Designing a Minibinder Against RsbS

The starting design is an 80-residue minibinder with three helices and a long loop between the first two. Its target is RsbS, a negative regulator of sigma-B, here from Gammaproteobacteria. Modelling finds no reliable way to seat this design on the target, so it begins without a defined interface.

Target sequence: MEQAIPINRLKQALIVSFQVDLSLSLLATFEMTLLSRLSEEGIKGVLIDLSGLKTCGCDELMGLLALAKAVEMMGRHCVFVGLRPGLVMGMLDVGMDTSEMVSVASLEQGMELL

Starting design: SMLLKFLRDLLKAIRNGETEVEDFDNPKGEKQEELEEEVEAESDGSKEDFDKKYKEKFGERLEKLIKELEKEEAAKKANN

This is the structural model for those sequences.
Amino acid sequence: MEQAIPINRLKQALIVSFQVDLSLSLLATFEMTLLSRLSEEGIKGVLIDLSGLKTCGCDELMGLLALAKAVEMMGRHCVFVGLRPGLVMGMLDVGMDTSEMVSVASLEQGMELL
Amino acid sequence: SMLLKFLRDLLKAIRNGETEVEDFDNPKGEKQEELEEEVEAESDGSKEDFDKKYKEKFGERLEKLIKELEKEEAAKKANN
Repeated sequence: MEQAIPINRLKQALIVSFQVDLSLSLLATFEMTLLSRLSEEGIKGVLIDLSGLKTCGCDELMGLLALAKAVEMMGRHCVFVGLRPGLVMGMLDVGMDTSEMVSVASLEQGMELL
Repeated sequence: SMLLKFLRDLLKAIRNGETEVEDFDNPKGEKQEELEEEVEAESDGSKEDFDKKYKEKFGERLEKLIKELEKEEAAKKANN
């Protein structure tokens, strides 16, 4: 049974940690849940912790960037946290448009941006 | 951009020896295998030499990418 990715709240931020391999279907389900949660009163944005994500394919990486754009279009911030060097290389090797991507090293740094 | 700042800090950490080799692994990355093969061909066969050269080559690729992103960012500013 496919499990939903948990979304935790800390103050003005939603916090998400990806600890399993992502699929496009999992991302689509997660996006619907996240956008609903971003409508909660007082929420400024989401911190997506990628430090535990060891592998991710090209399509899934593009899906993560599309998710960030959707969050920003809702007027909320989307901050990626703890990108591993291997994932950074993957995003850039496929020519993703990363010009508006926001990435920091720690959740603490991400909270400071909200 | 915050991505460029993050990438520059990451490059500094790699060159200062502040990263672990496991942080570079992405088995689903298409270019990961290519980098591993390149390093293996230049390595003396020991794990220590492989890891050192892997970090060095990754750093070189990251530096080139940072320069490409800097050019793209400059080009976007020129259109304003």

Every structure and binding effect described here is computed, and however plausible, none has been measured. Each trial makes one or more substitutions in the best design so far and is compared with it. Substitutions are always in the binder, and target residues are identified as such.

Trial 1. K28R, in the long loop, is predicted to bind worse than the starting design. Arginine keeps the positive charge of lysine but spreads it over a broader, flat group. Neither version has a dependable position on the target, so contacts cannot explain the difference.

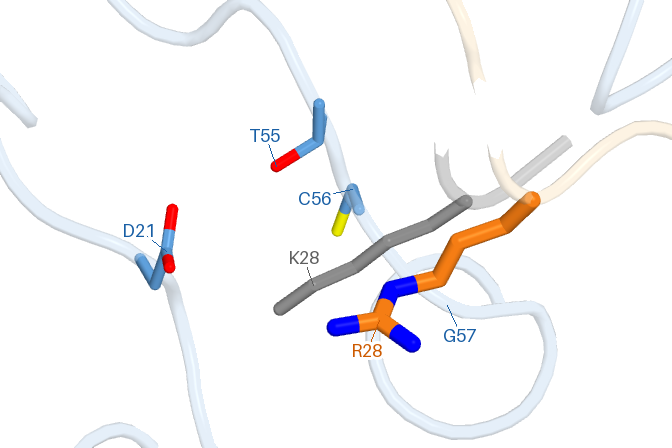
K28R beside target D21, T55, C56 and G57, with the old side chain in gray, the new one in orange and target residues in blue. Throughout, dashed lines are the polar contacts of just the one model drawn; a bond that most other predictions lack is treated as absent in the text.

Trial 2. L7K, in helix 1, is expected to hurt. The binder's placement remains uncertain. Leucine is easily buried, whereas burying lysine means stripping water from a charge, so the result may reflect a need for a nonpolar side chain here.

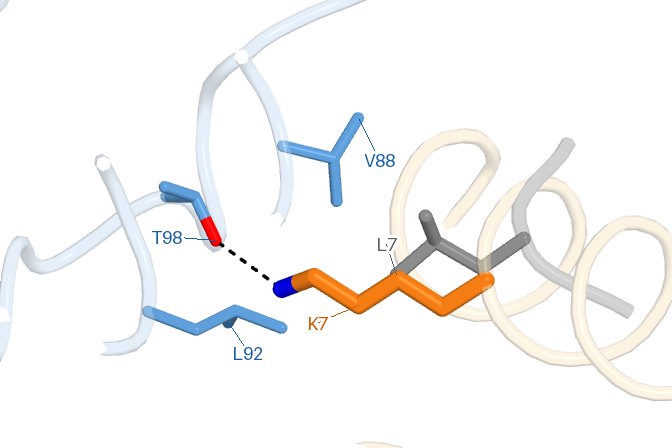
L7K with target V88, L92 and T98.

Trial 3. With L62R in helix 3, the design underperforms in silico. Again a long, charged side chain replaces a hydrophobic one, and no clear binding mode emerges. Arginine could disturb packing either within the binder or against the target.

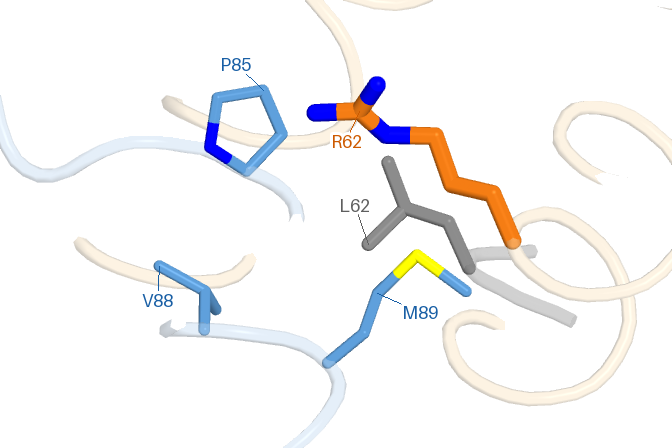
L62R near target P85, V88 and M89.

Trial 4. The loop substitutions D23W and P27T are together expected to reduce affinity. One trades a small acid for a large aromatic ring, and the other removes proline's restraint on the backbone. The complex is still poorly defined, and the loss cannot be assigned to either alone.

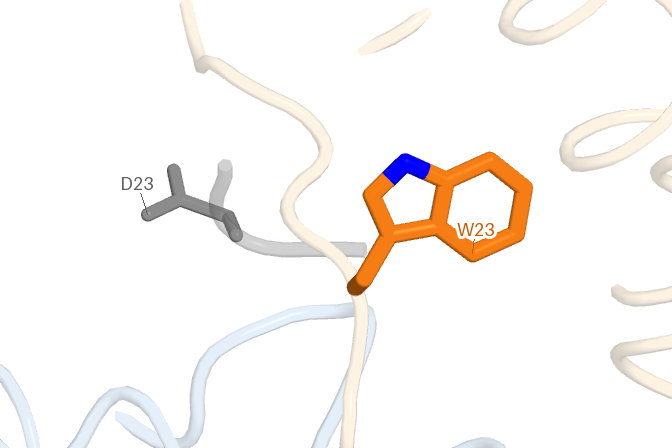
D23W, with the old binder laid onto the new pose and no target residue close enough to draw.

Trial 5. Combining F6L in helix 1 with K28R in the loop gives a design predicted to bind worse. Position 6 stays hydrophobic but loses its ring, and the binder finds no settled site. Since K28R is unfavorable by itself, this says little about leucine at position 6.

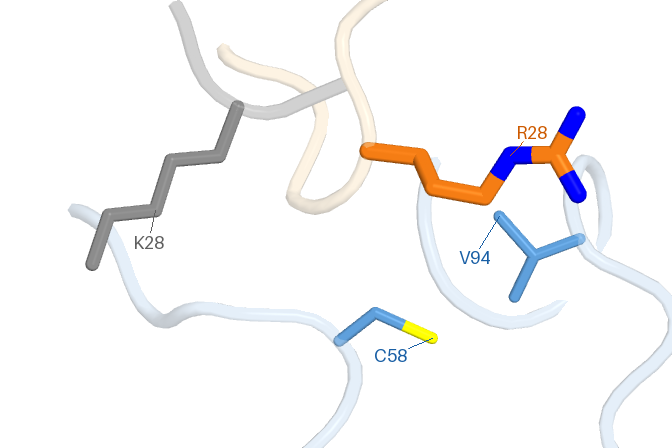
K28R with target C58 and V94, the old binder overlaid on the new pose.

Trial 6. E22Y and K28Y, both in the loop, underperform in silico as a pair. Two charged side chains give way to aromatic ones. Tyrosine can both pack and form hydrogen bonds, but adding it here yields no trustworthy interface, and the separate effects are unknown.

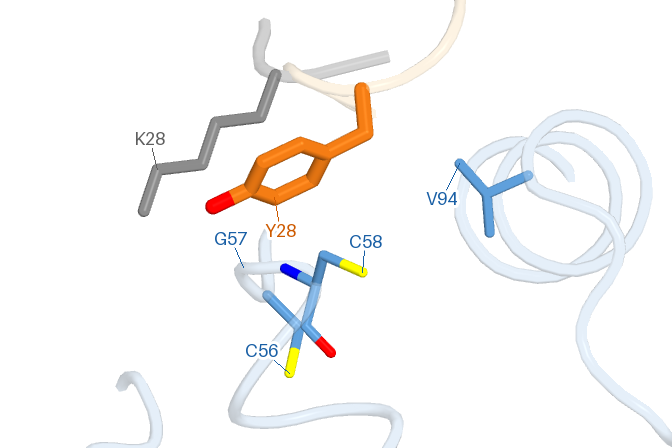
K28Y with target C56, G57, C58 and V94, the old binder superimposed on the new pose.

Trial 7. K76R, near the end of helix 3, is expected to hurt. The charge is unchanged, and both residues are comfortable in helices. With no reliable contacts before or after, the cause remains open.

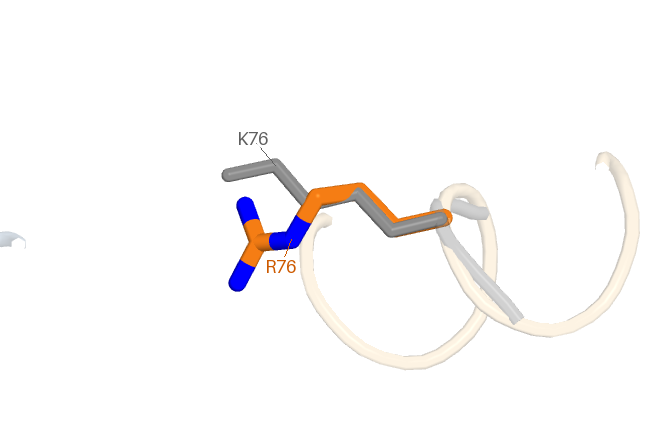
K76R, with the old binder overlaid on the new pose and no target residue within drawing range.

Trial 8. At the amino terminus, S1Y is expected to reduce affinity. A bulky ring replaces a small polar side chain just ahead of helix 1. The binder's position is still unresolved, so there is no structural explanation to offer.

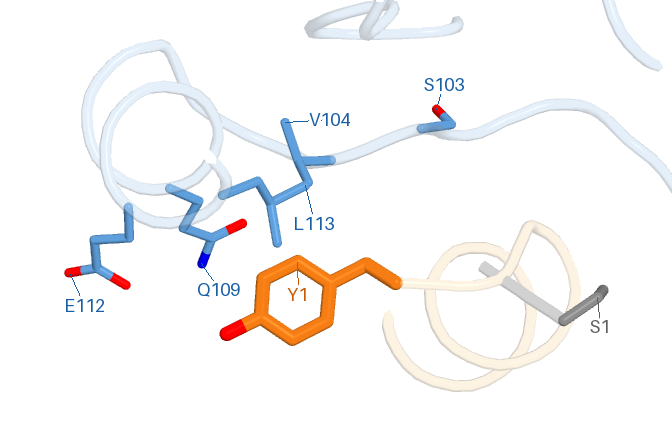
S1Y with target S103, V104, Q109, E112 and L113, the old binder laid onto the new pose.

Trial 9. A design carrying F6Q in helix 1 and L65A in helix 3 is predicted to bind worse. It too lacks a convincing placement. Both substitutions remove hydrophobic surface, which may weaken packing, though either could be responsible. The starting design remains the best design so far.

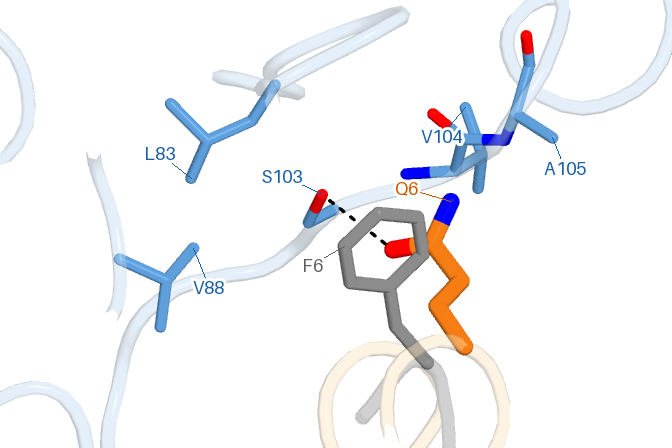
F6Q among target L83, V88, S103, V104 and A105.

Trial 10. L3F in helix 1, together with F24M in the loop, outperforms the starting design in silico. The binder now takes up a defined position. F3 lies against target T98, M101 and S103, while M24 rests on target G86. Plausibly the larger ring at position 3 covers more target surface, and the flexible methionine fits closely over a glycine, which has no side chain to obstruct it. The trial does not separate these contributions, and both substitutions are carried forward.

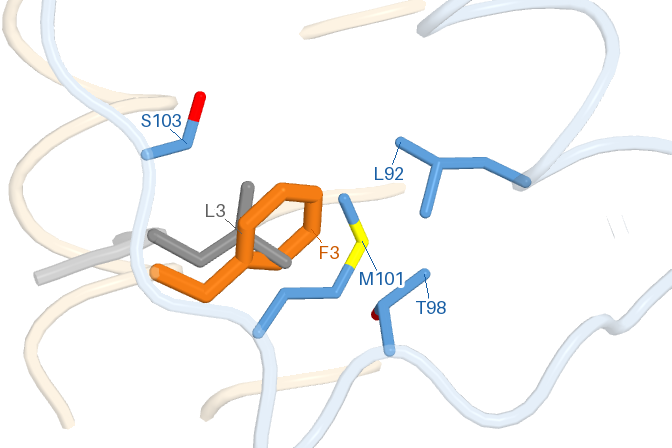
L3F beside target L92, T98, M101 and S103.

Trial 11. Q32N, in helix 2, leaves predicted binding about the same. Q32 touches target M89, whereas asparagine, one carbon shorter, makes no consistent contact. Meanwhile binder P27 gains packing against target M96, and binder K28 against target V94. These gains may offset the loss, or the glutamine contact may matter little. Q32 stays.

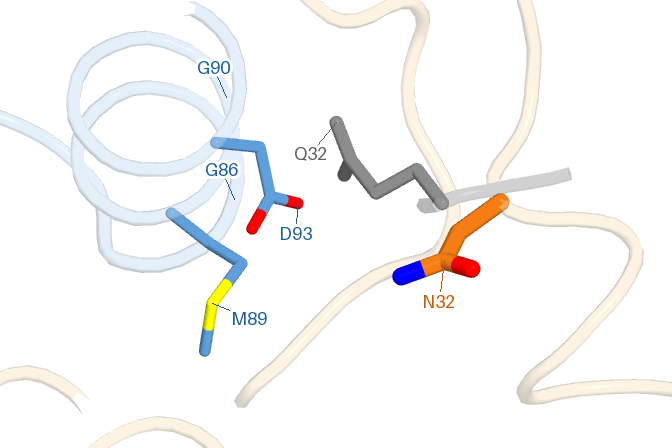
Q32N with target G86, M89, G90 and D93.

Trial 12. L62W, in helix 3, is expected to reduce affinity. L62 sits against target M89, and with tryptophan in its place the binder loses its well-defined position. Arginine is also unfavorable here in trial 3. Both replacements are larger than leucine, which suggests limited room even for a hydrophobic side chain.

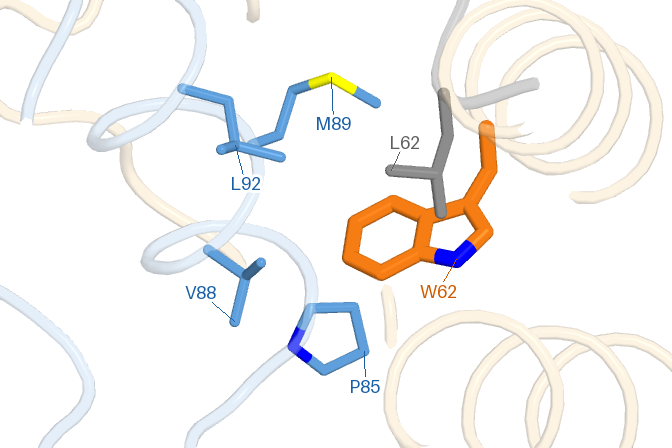
L62W near target P85, V88, M89 and L92.

Trial 13. The loop substitution M24W performs about as well in silico as the best design so far. Tryptophan keeps the contact with target G86 and extends to target M89 and G90, but binder Q32 loses its packing on that same M89. One contact appears to replace another, so M24 is retained. That a large ring is tolerated also cautions against explaining trial 10 simply by the removal of bulk at position 24.

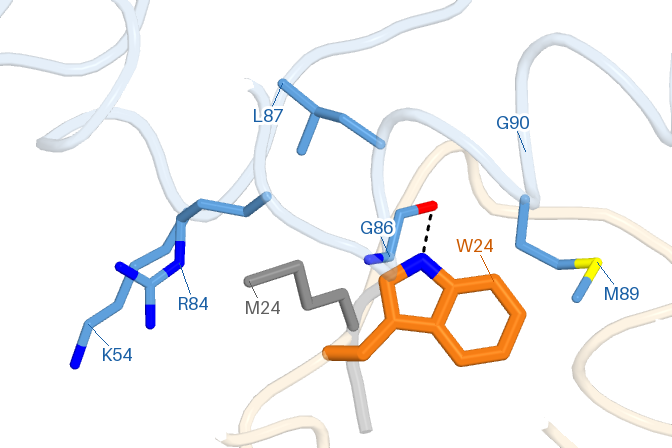
M24W among target K54, R84, G86, L87, M89 and G90.

Trial 14. L65K, in helix 3, is expected to enhance affinity. Leucine contacts target M89 and L92. Lysine gives up the former, keeps the latter and forms a salt bridge with target D93. The likely advantage is that its hydrocarbon stem can still pack while its charged tip reaches an acid at the edge of the hydrophobic patch. Compare trial 2, where the same exchange at another position is unfavorable. K65 joins F3 and M24 in the best design so far.

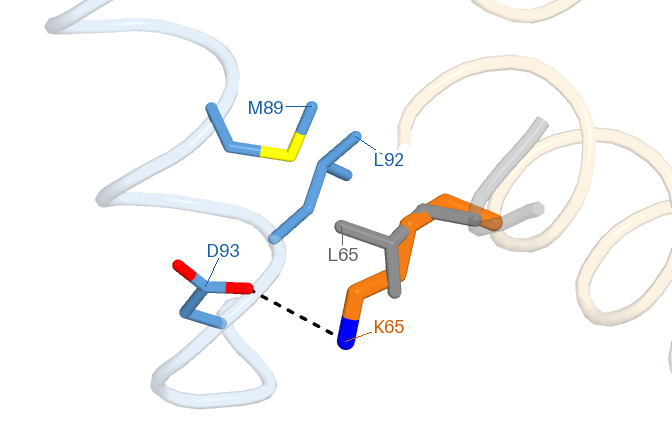
L65K beside target M89, L92 and D93.

Trial 15. L10M, in helix 1, is expected neither to help nor to hurt appreciably. Both side chains pack against target P85 and V88. Elsewhere, binder V21 picks up target P85, while binder F6 loses target V88. The site seems to accept either of these similarly sized nonpolar residues, and L10 is kept.

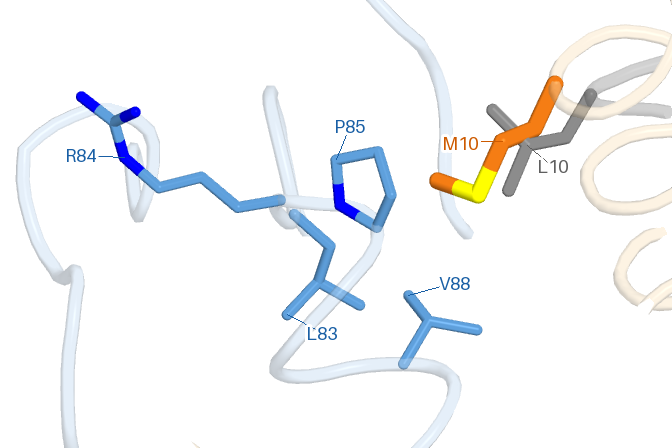
L10M with target L83, R84, P85 and V88.

Trial 16. With K31L, at the end of the loop, predicted affinity is essentially unchanged. Lysine lies against target D93, whereas leucine contacts target M89. Binder D23 gains a backbone-to-backbone hydrogen bond with target G86, and binder P27 meets target T55. In exchange, binder I14 leaves target P85, and binder Q32 loses its hydrogen bond to the backbone of target G86. The gains and losses apparently balance, and K31 stays.

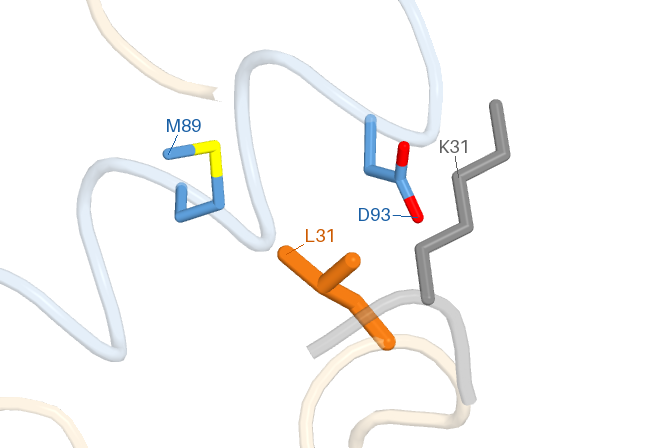
K31L near target M89 and D93.

Trial 17. D25K, in the loop, is predicted to bind far better. Direct contacts do not explain this: aspartate only grazes target K54 and R84, and lysine only grazes target K54 and G86. Simple charge pairing would even favor the aspartate. The clearer changes are in its neighbors. Binder D23 gains a backbone-to-backbone hydrogen bond with target G86, and binder N26 both hydrogen bonds to target T55 and packs against target G86. Binder I14 loses its contact with target P85, and binder Q32 its hydrogen bond to the target G86 backbone. A reasonable inference is that the loop settles into a better-fitting shape. Trial 16 shares the D23 gain and both losses without benefit, which points tentatively to the N26 contacts. D25K is kept.

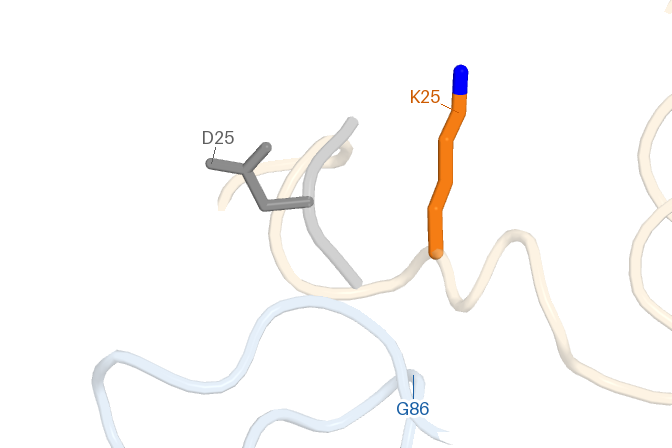
D25K with target G86, the old binder laid onto the new pose.

The best design overall carries L3F, F24M, D25K and L65K. It is predicted to bind far better than the starting design, and its interface is modelled with confidence.

Final design: SMFLKFLRDLLKAIRNGETEVEDMKNPKGEKQEELEEEVEAESDGSKEDFDKKYKEKFGERLEKKIKELEKEEAAKKANN

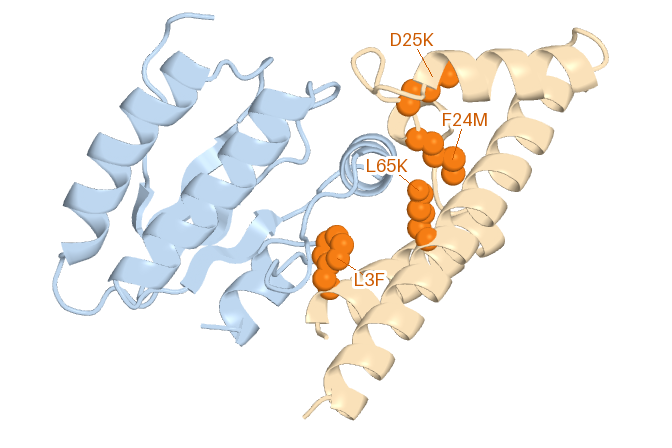
The whole final complex, with the target in pale blue, the binder in pale orange and the side chains that differ from the start as orange spheres.

What does RsbS want from a binder? The predictions favor nonpolar side chains over the target's helical stretch containing P85, V88, M89 and L92. From binder helix 1, F6 meets target V88 and S103, L7 meets target L92, and L10 meets target P85 and V88, with methionine an acceptable alternative at position 10. Binder F3 extends this surface to target T98, M101 and S103, although its benefit is seen only alongside M24, and binder M2 reaches target L113. From helix 3, binder F58, R61 and L62 gather around target M89. At the border of the patch, position 65 is better served by lysine than by leucine, probably because it pairs with target D93.

In the loop, the predictions favor polar contacts and a close backbone fit. Binder D23 forms a salt bridge with target R84 and a backbone hydrogen bond with target G86. Binder N26 hydrogen bonds to target T55 and the backbone of target C56, and binder K28 forms a salt bridge with target D21. Position 24, which ends up against target P85, accepts methionine or tryptophan in the setting tested. Position 25 strongly favors lysine over aspartate, apparently through its effect on the surrounding loop.

The predictions argue against lysine at position 7, larger residues such as arginine or tryptophan at 62, arginine at 28 or 76, and tyrosine at 1. Replacing F6, D23 or P27 is also suspect, though each is tested only in a pair and in a design with no settled placement. The variants tried at 31 and 32 merely trade one contact for another. What the models favor overall is a snug hydrophobic center, complementary charges at its rim, and a loop placed to hydrogen bond with the target.